An aspartate at the end of a strand, with two more aspartates and a lysine nearby, marks this site on a response regulatory domain-containing protein from Chloroflexota. Beside it lies a helix bearing both hydrophobic and acidic side chains. The starting design is a 64-residue minibinder with two helices.

Target: MSIQKPPMDRTRIVIVDDQRELADMLSHVLTDEGYDVTVCSDGREAMRCVKDKQPAALILDVMMPETDGFEVLRQLRNDPAGRKLPVVLMSAAWRSHEKQRHIGTTLDIAPTVVLPKPFELAELDRCLRQLGVAPHQIA

Starting binder: MRRRRRRRRLRRLLRRALRLLRRFRRQRGGNDDNDDDDDILASMLSIFRNFRRRVQREDDEEEQ

A model of the two together, with the target as the first chain:
């Protein structure tokens, strides 16, 4: 008998972003929407976080000073735990026009949606819906 | 009952969001200026406004 693991189908999301304030805000909002959210503020620990939590989706920031989110995504897709994991990739649209093109071509083999900053919550919710991710699993 | 519990939770989240927003602006106001900070701030403001609207809806329902 285990205490409660998992709760009745709350969808798990991991956020990987070294900008703690934004990540914590996203975590609060997504928790209010019904998700089970974990924030991993060190991109180098992203694979461990994903393996530990086995999330239904990953929200990943591209622009981290010590770790390129694009590299994290590449590592993720080379591991069975992340090969098919839905990813919302947050990027700075105004500076990342070339990176967006590269991300698009790299992501052809797995479900990834790009979310340019700045964004509204409705856009994030839409990205998750595009990936087939909702706060509650099959009832 | 569920409404009161949800309203209390939303108010707590709103306070946390405001604190996070103020912390981010304080850090940005120092010496670390880059273009990505503006995009982050705009996103945080959009999230904060969403929380405020949720709290406002709950408060409007209470005052009857």
């Amino acid at each position: 008998m285990s205490i409660q693991k998992p709760p009745m189908d709350r969808t798990r999301i991991v956020i990987v972003d070294d900008q703690r304030e934004l990540a914590d805000m996203l975590s609060h909002v997504l928790t209010d929407e019904g998700y089970d959210v974990t924030v991993c503020s060190d991109g180098r620990e992203a694979m461990r976080c994903v393996k530990d939590k086995q999330p239904a989706a990953l929200i990943l920031d591209v622009m981290m000073p010590e770790t390129d989110g694009f590299e994290v995504l590449r590592q993720l897709r080379n591991d069975p735990a992340g090969r098919k994991l839905p990813v919302v990739l947050m990027s700075a649209a105004w500076r990342s026009h070339e990176k967006q093109r590269h991300i698009g071509t790299t992501l052809d083999i797995a479900p990834t949606v790009v979310l340019p900053k700045p964004f509204e919550l409705a856009e994030l919710d839409r990205c998750l819906r595009q990936l087939g991710v909702a706060p509650h699993q099959i009832a | 009952m569920r409404r009161r519990r949800r309203r209390r939770r939303l108010r707590r989240l709103l306070r946390r969001a405001l604190r996070l927003l103020r912390r981010f602006r304080r850090q940005r106001g120092g010496n670390d200026d880059n273009d990505d900070d503006d995009d982050i701030l705009a996103s945080m403001l959009s999230i904060f406004r969403n929380f405020r609207r949720r709290v406002q809806r709950e408060d409007d329902e209470e005052e009857q």

Every structure here is modelled, and every effect is a computed estimate of interface quality, not a measurement. Each variant adds several binder swaps to the best design so far, called the reference.

What do M1S, D36R, I40A and E62I do to the starting design?

Prediction: The variant is expected to be a much stronger binder and becomes the reference. On helix 2, Asp36 only grazed the target, whereas Arg36 forms salt bridges with target Asp17, Asp18 and Asp61 and hydrogen-bonds to the Met63 backbone. Placing a positive charge among these acids is the likeliest source of the gain. Ala40 gives up most packing on target Gln19 and Leu22, while binder positions 1 and 62 make no lasting contact.

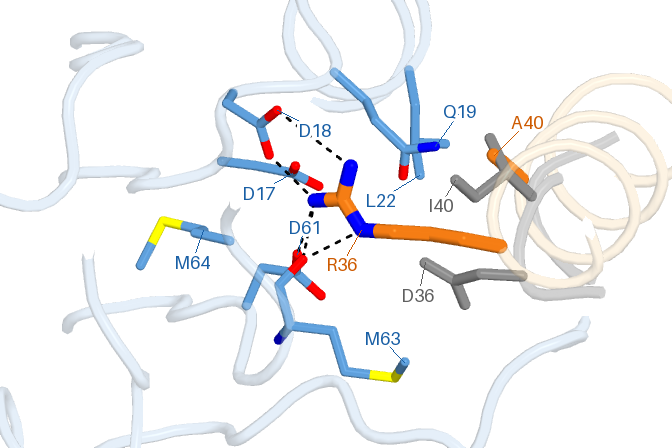
D36R and I40A near target Asp17, Asp18, Gln19 and Asp61, with old side chains gray, new ones orange and target residues blue. The close-ups each come from a single predicted structure, whose polar contacts are dashed; the description keeps to bonds found in a majority of the models.

How does the reference respond to R23A, F24Q and R54K?

Prediction: It ranks far worse with these swaps. On helix 1, Arg23 and Phe24 both met target Glu21, and neither replacement does. On helix 2, Lys54 loses the arginine's salt bridges to target Asp32 and Glu33. Weakening both helices' contacts at once may explain the drop.

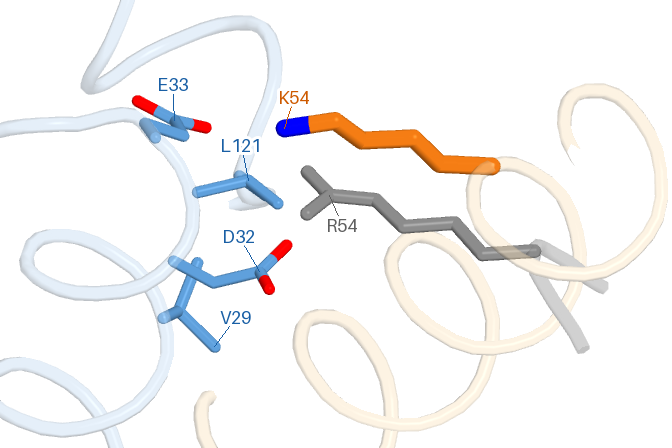
R54K beside target Asp32 and Glu33.

What about L20M, F24L and S46R?

Prediction: The combination is strongly deleterious in the model. Leu20 covered target Glu21, Asp24 and Met25, but Met20 keeps only Glu21, and Leu24 makes no steady contact. On helix 2, Arg46 lies along target Pro118 to Glu120 without serine's hydrogen bond to Glu120.

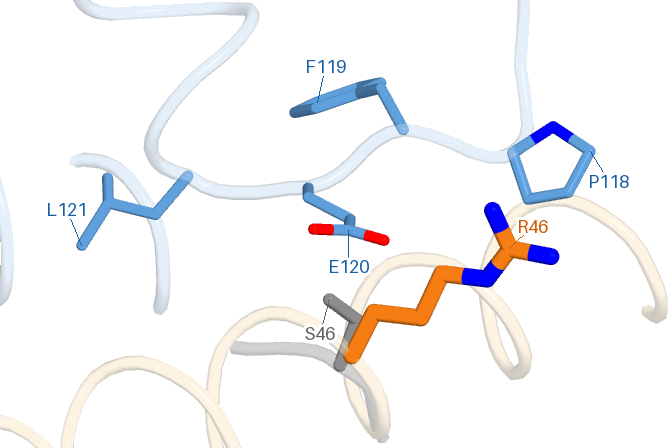
S46R beside target Pro118, Phe119 and Glu120.

Where do R9Q, Q27K and R36G leave the design?

Prediction: It comes out behind. Glycine has no side chain to replace Arg36 among the target's aspartates, and Gln9 loses a salt bridge to target Asp32. A new bridge from Lys27 to target Glu21 apparently cannot compensate.

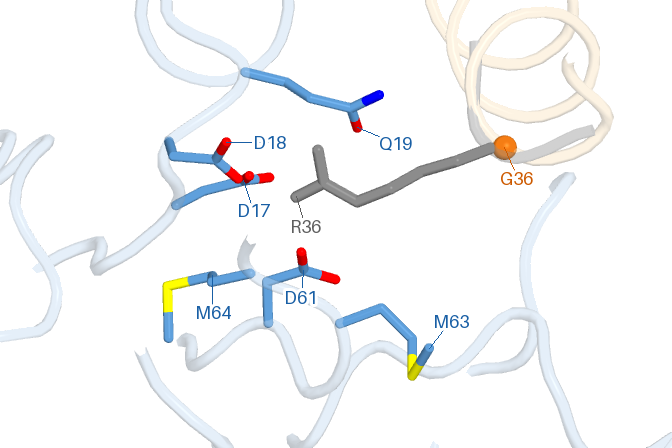
R36G near target Asp17, Asp18 and Asp61.

What follows from L21K, R36K and N50R?

Prediction: A much weaker binder is expected. The model cannot place it reliably, so the new contacts are unknown. Lysine keeps the charge of Arg36 but lacks its broad hydrogen-bonding group. The other swaps put charges where Leu21 brushed target Met25 and Asn50 met target Leu121, so the cause remains open.

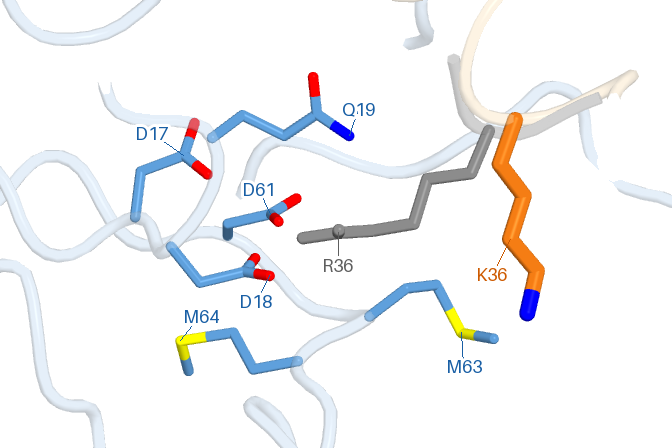
R36K near target Asp17, Asp18 and Asp61.

How do S43N, M44V and N50W fare on helix 2?

Prediction: Together they rank far worse. Met44 reached target Glu21, Leu22 and Met25, while the shorter Val44 only skims Leu22, a plausible cost. Asn43 retains serine's hydrogen bond to the target Phe119 backbone. Trp50 adds contacts with target Val29 and Asp32, but helix 1 loses some of its original packing.

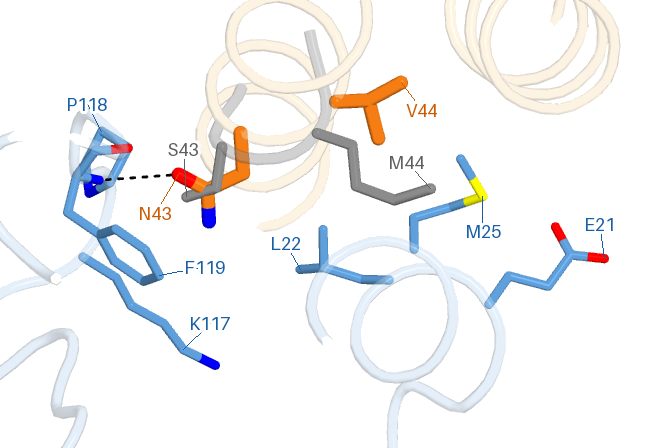
S43N and M44V near target Leu22, Met25 and Phe119.

What happens with A40K, A42H and M44Y?

Prediction: The variant falls far behind, with no trustworthy binding pose. Ala40 and Met44 both faced target Leu22, and Ala42 rested on target Pro118. Larger side chains may crowd this stretch of helix 2, though no contacts are available to confirm it.

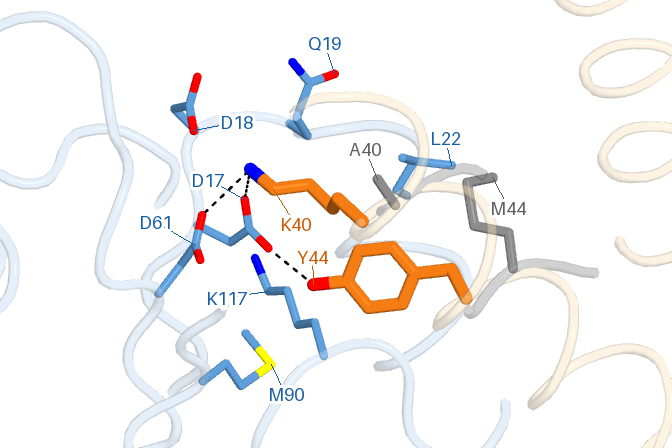
M44Y and A40K near target Gln19, Leu22 and Lys117.

What is the effect of R16K, Q27L and S43I?

Prediction: The set is neutral, and the reference stays. Ile43 trades serine's hydrogen bond for packing on target Leu22, Lys117, Pro118 and Phe119, suggesting that hydrophobic contact can substitute here. Binder residue 16 shifts from target His28 to Met25, and Leu27 loses a marginal contact with target Glu21.

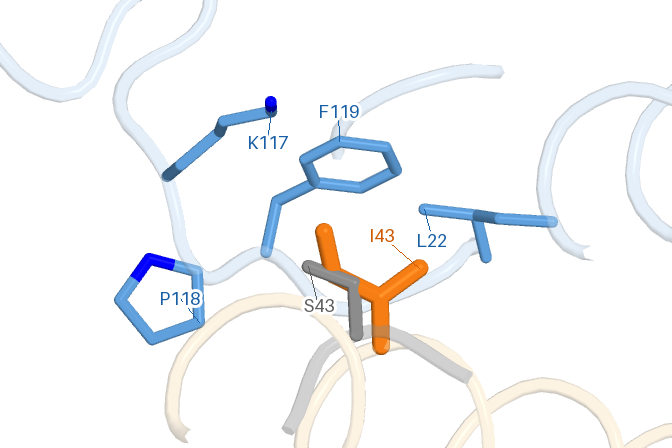
S43I among target Leu22, Lys117, Pro118 and Phe119.

How do L20I, L21I, Q27N and I47M compare?

Prediction: This variant ranks worse. Ile20 and Asn27 keep their predecessors' contacts, Ile21 settles against target Met25, and Met47 adds target Phe119 to Met25, Leu26 and Leu121. These contacts do not explain the decline, although binder Arg23 does lose its salt bridge to target Glu21.

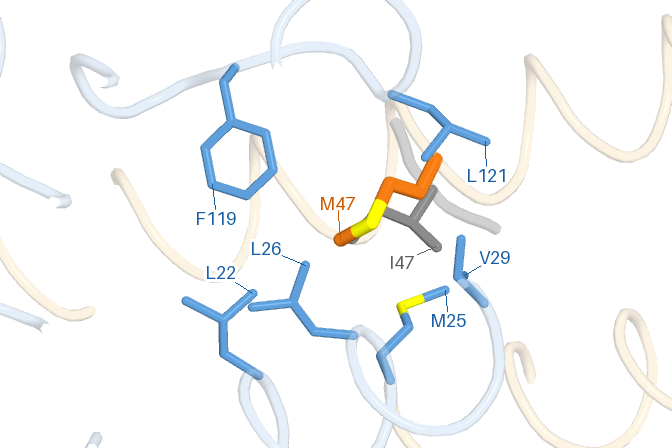
I47M among target Met25, Leu26, Phe119 and Leu121.

What comes of R36S, S46W and F48M?

Prediction: They are expected to weaken binding greatly, and the pose becomes uncertain. Ser36 is too short and uncharged to reproduce arginine's salt bridges, a likely liability. Trp46 also replaces a hydrogen-bond partner of target Glu120, while Phe48 had only slight contact with target Met25 to lose.

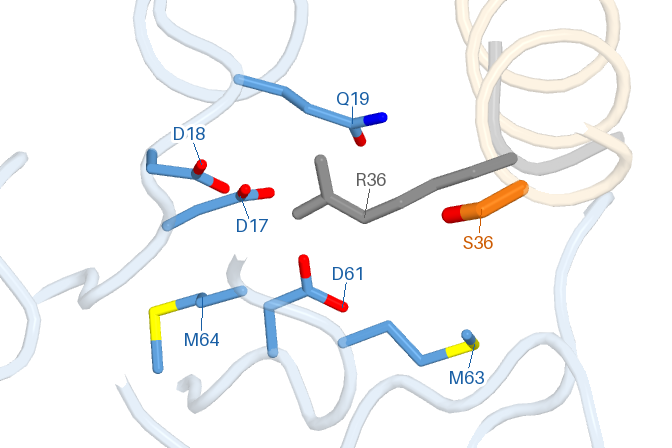
R36S near target Asp17, Asp18 and Asp61.

And L21F, A42E and R54I?

Prediction: The design comes out far behind. Binder position 21 still grazes target Met25, and position 42 still rests on target Pro118. The clear change is that Ile54 abandons the salt bridges to target Asp32 and Glu33, suggesting that this acidic edge suits a hydrophobic side chain poorly.

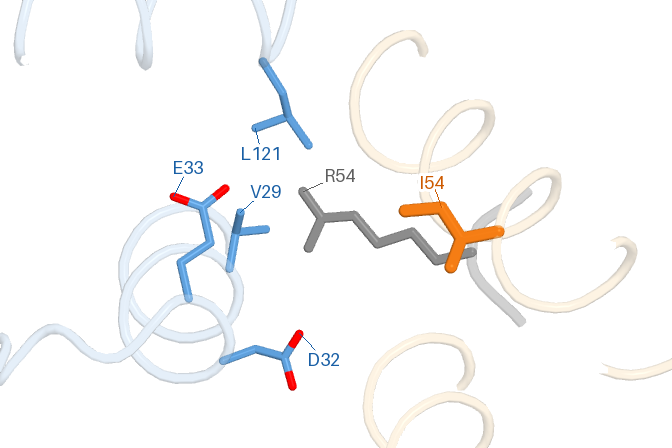
R54I beside target Asp32 and Glu33.

What do A17M, I47L and R54K bring?

Prediction: They are beneficial in the model, and all three enter the reference. Met17 offers target Met25 a longer side chain than alanine did, and Leu47 adds target Phe119 to the hydrophobic contacts of Ile47. Lys54 keeps the bridge to target Asp32 but not Glu33. A better hydrophobic fit is plausible, though no swap is isolated.

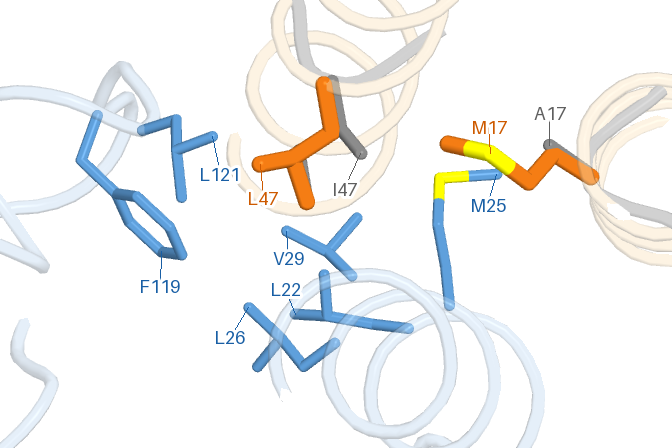
I47L and A17M near target Met25, Leu26 and Phe119.

How does this reference take R6I, R36D and L47R?

Prediction: The result ranks far worse and cannot be confidently positioned. Ile6 cannot keep a salt bridge to target Asp32. In the reference pose, Asp36 would face the target's aspartates, and Arg47 would bring charge to a hydrophobic patch. Any of these could contribute.

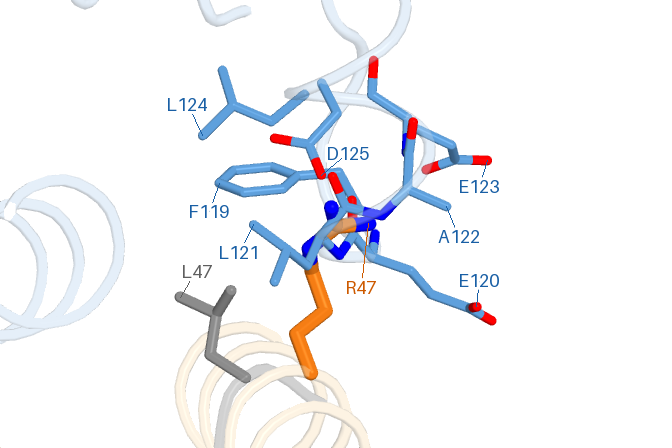
L47R near target Phe119, Glu120 and Leu121, with the variant laid onto the reference pose.

What changes with A42E, S43T and F51V?

Prediction: A stronger binder is expected, and it becomes the reference. Thr43 keeps the hydrogen bond to the target Phe119 backbone and adds packing on Leu22, as its extra methyl group might allow. Glu42 stays on target Pro118. Val51 gives up phenylalanine's contact with target Asp32, and Lys54 loses its bridge there, so the contacts only partly explain the gain.

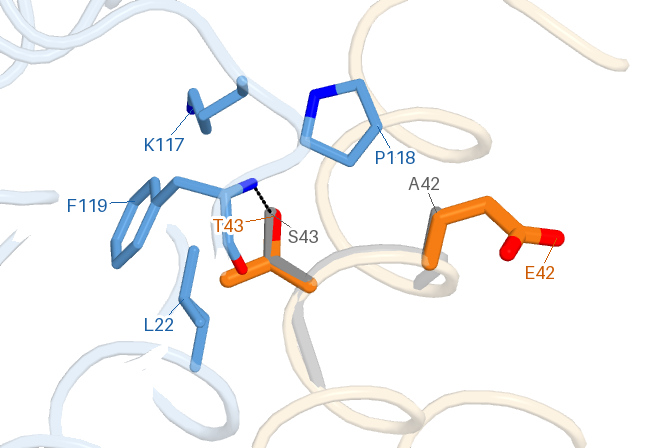
S43T and A42E near target Leu22, Pro118 and Phe119.

What is the outcome of R16I, L21F, R28Y and L47E?

Prediction: The variant ranks far worse. Glu47 keeps leucine's neighbours, target Met25, Leu26 and Leu121, and burying a charge there probably costs more than its new hydrogen bond to the Leu121 backbone returns. On helix 1, Tyr28 loses a salt bridge to target Glu21, Phe21 leaves target Met25, and Ile16 stays on target His28.

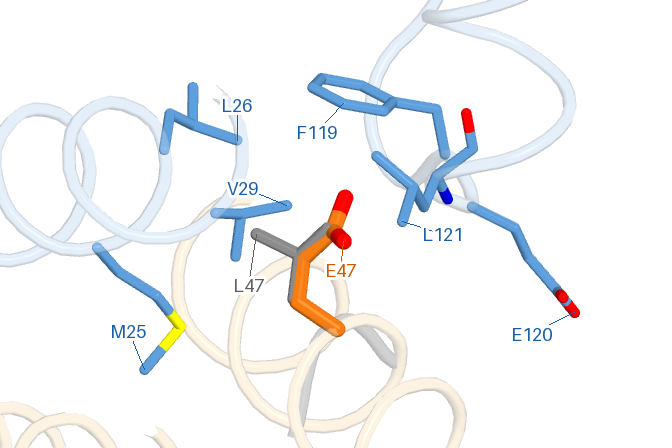
L47E among target Met25, Leu26 and Leu121.

How do R16K, R19A and S46I perform?

Prediction: They rank about level with the reference, which is retained. Lys16 still meets target His28, and binder position 19 has no steady contact either way. Ile46 packs on target Pro118 and Glu120 where serine made little contact, but Thr43 loses its hydrogen bond, so the changes may cancel.

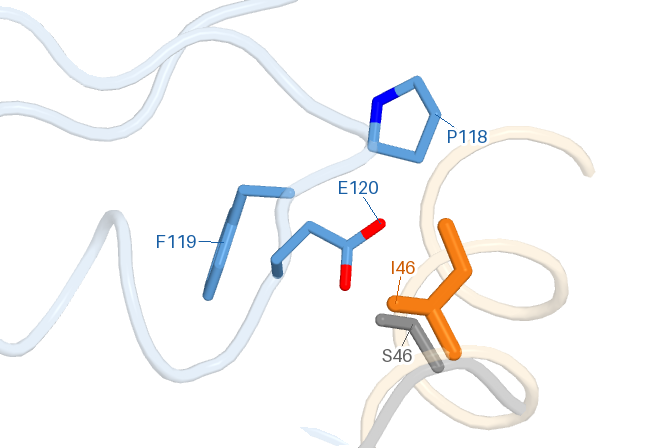
S46I beside target Pro118, Phe119 and Glu120.

The best design carries M1S, A17M, D36R, I40A, A42E, S43T, I47L, F51V, R54K and E62I. It ranks far better than the start and has a confidently predicted interface.

Final binder: SRRRRRRRRLRRLLRRMLRLLRRFRRQRGGNDDNDRDDDALETMLSLFRNVRRKVQREDDEIEQ

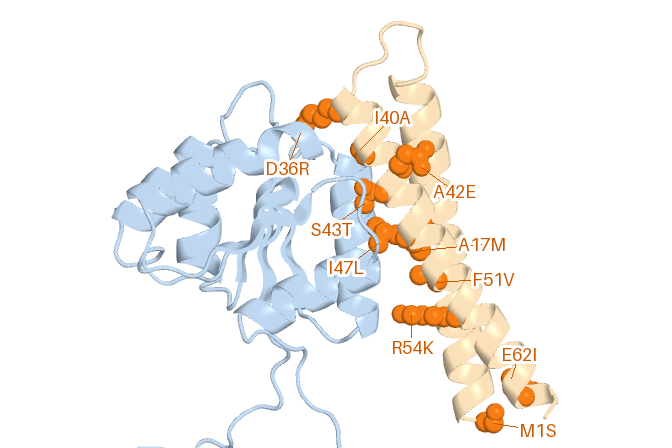
The final complex, with the target pale blue, the binder pale orange and side chains that differ from the start as orange spheres.

Because swaps always come in groups, the lessons for individual positions are inferences. The predictions most clearly favor arginine at binder position 36, facing target Asp17, Asp18 and Asp61. Every variant that replaces it ranks worse, even with lysine.

They also favor hydrophobic side chains over the target's Leu22, Met25, Leu26 and Leu121 patch, supplied by binder Met17, Leu20, Met44 and Leu47. Threonine at binder position 43 combines packing with a hydrogen bond to the target backbone, although isoleucine appears tolerated. Around the edge, binder Arg9 pairs with target Asp32, while Arg23 and Arg28 pair with target Glu21, against which binder Phe24 also rests.

The predictions argue against charge at binder position 47, crowding around positions 40 to 44, shortening Met44, and stripping away the contacts with target Glu21.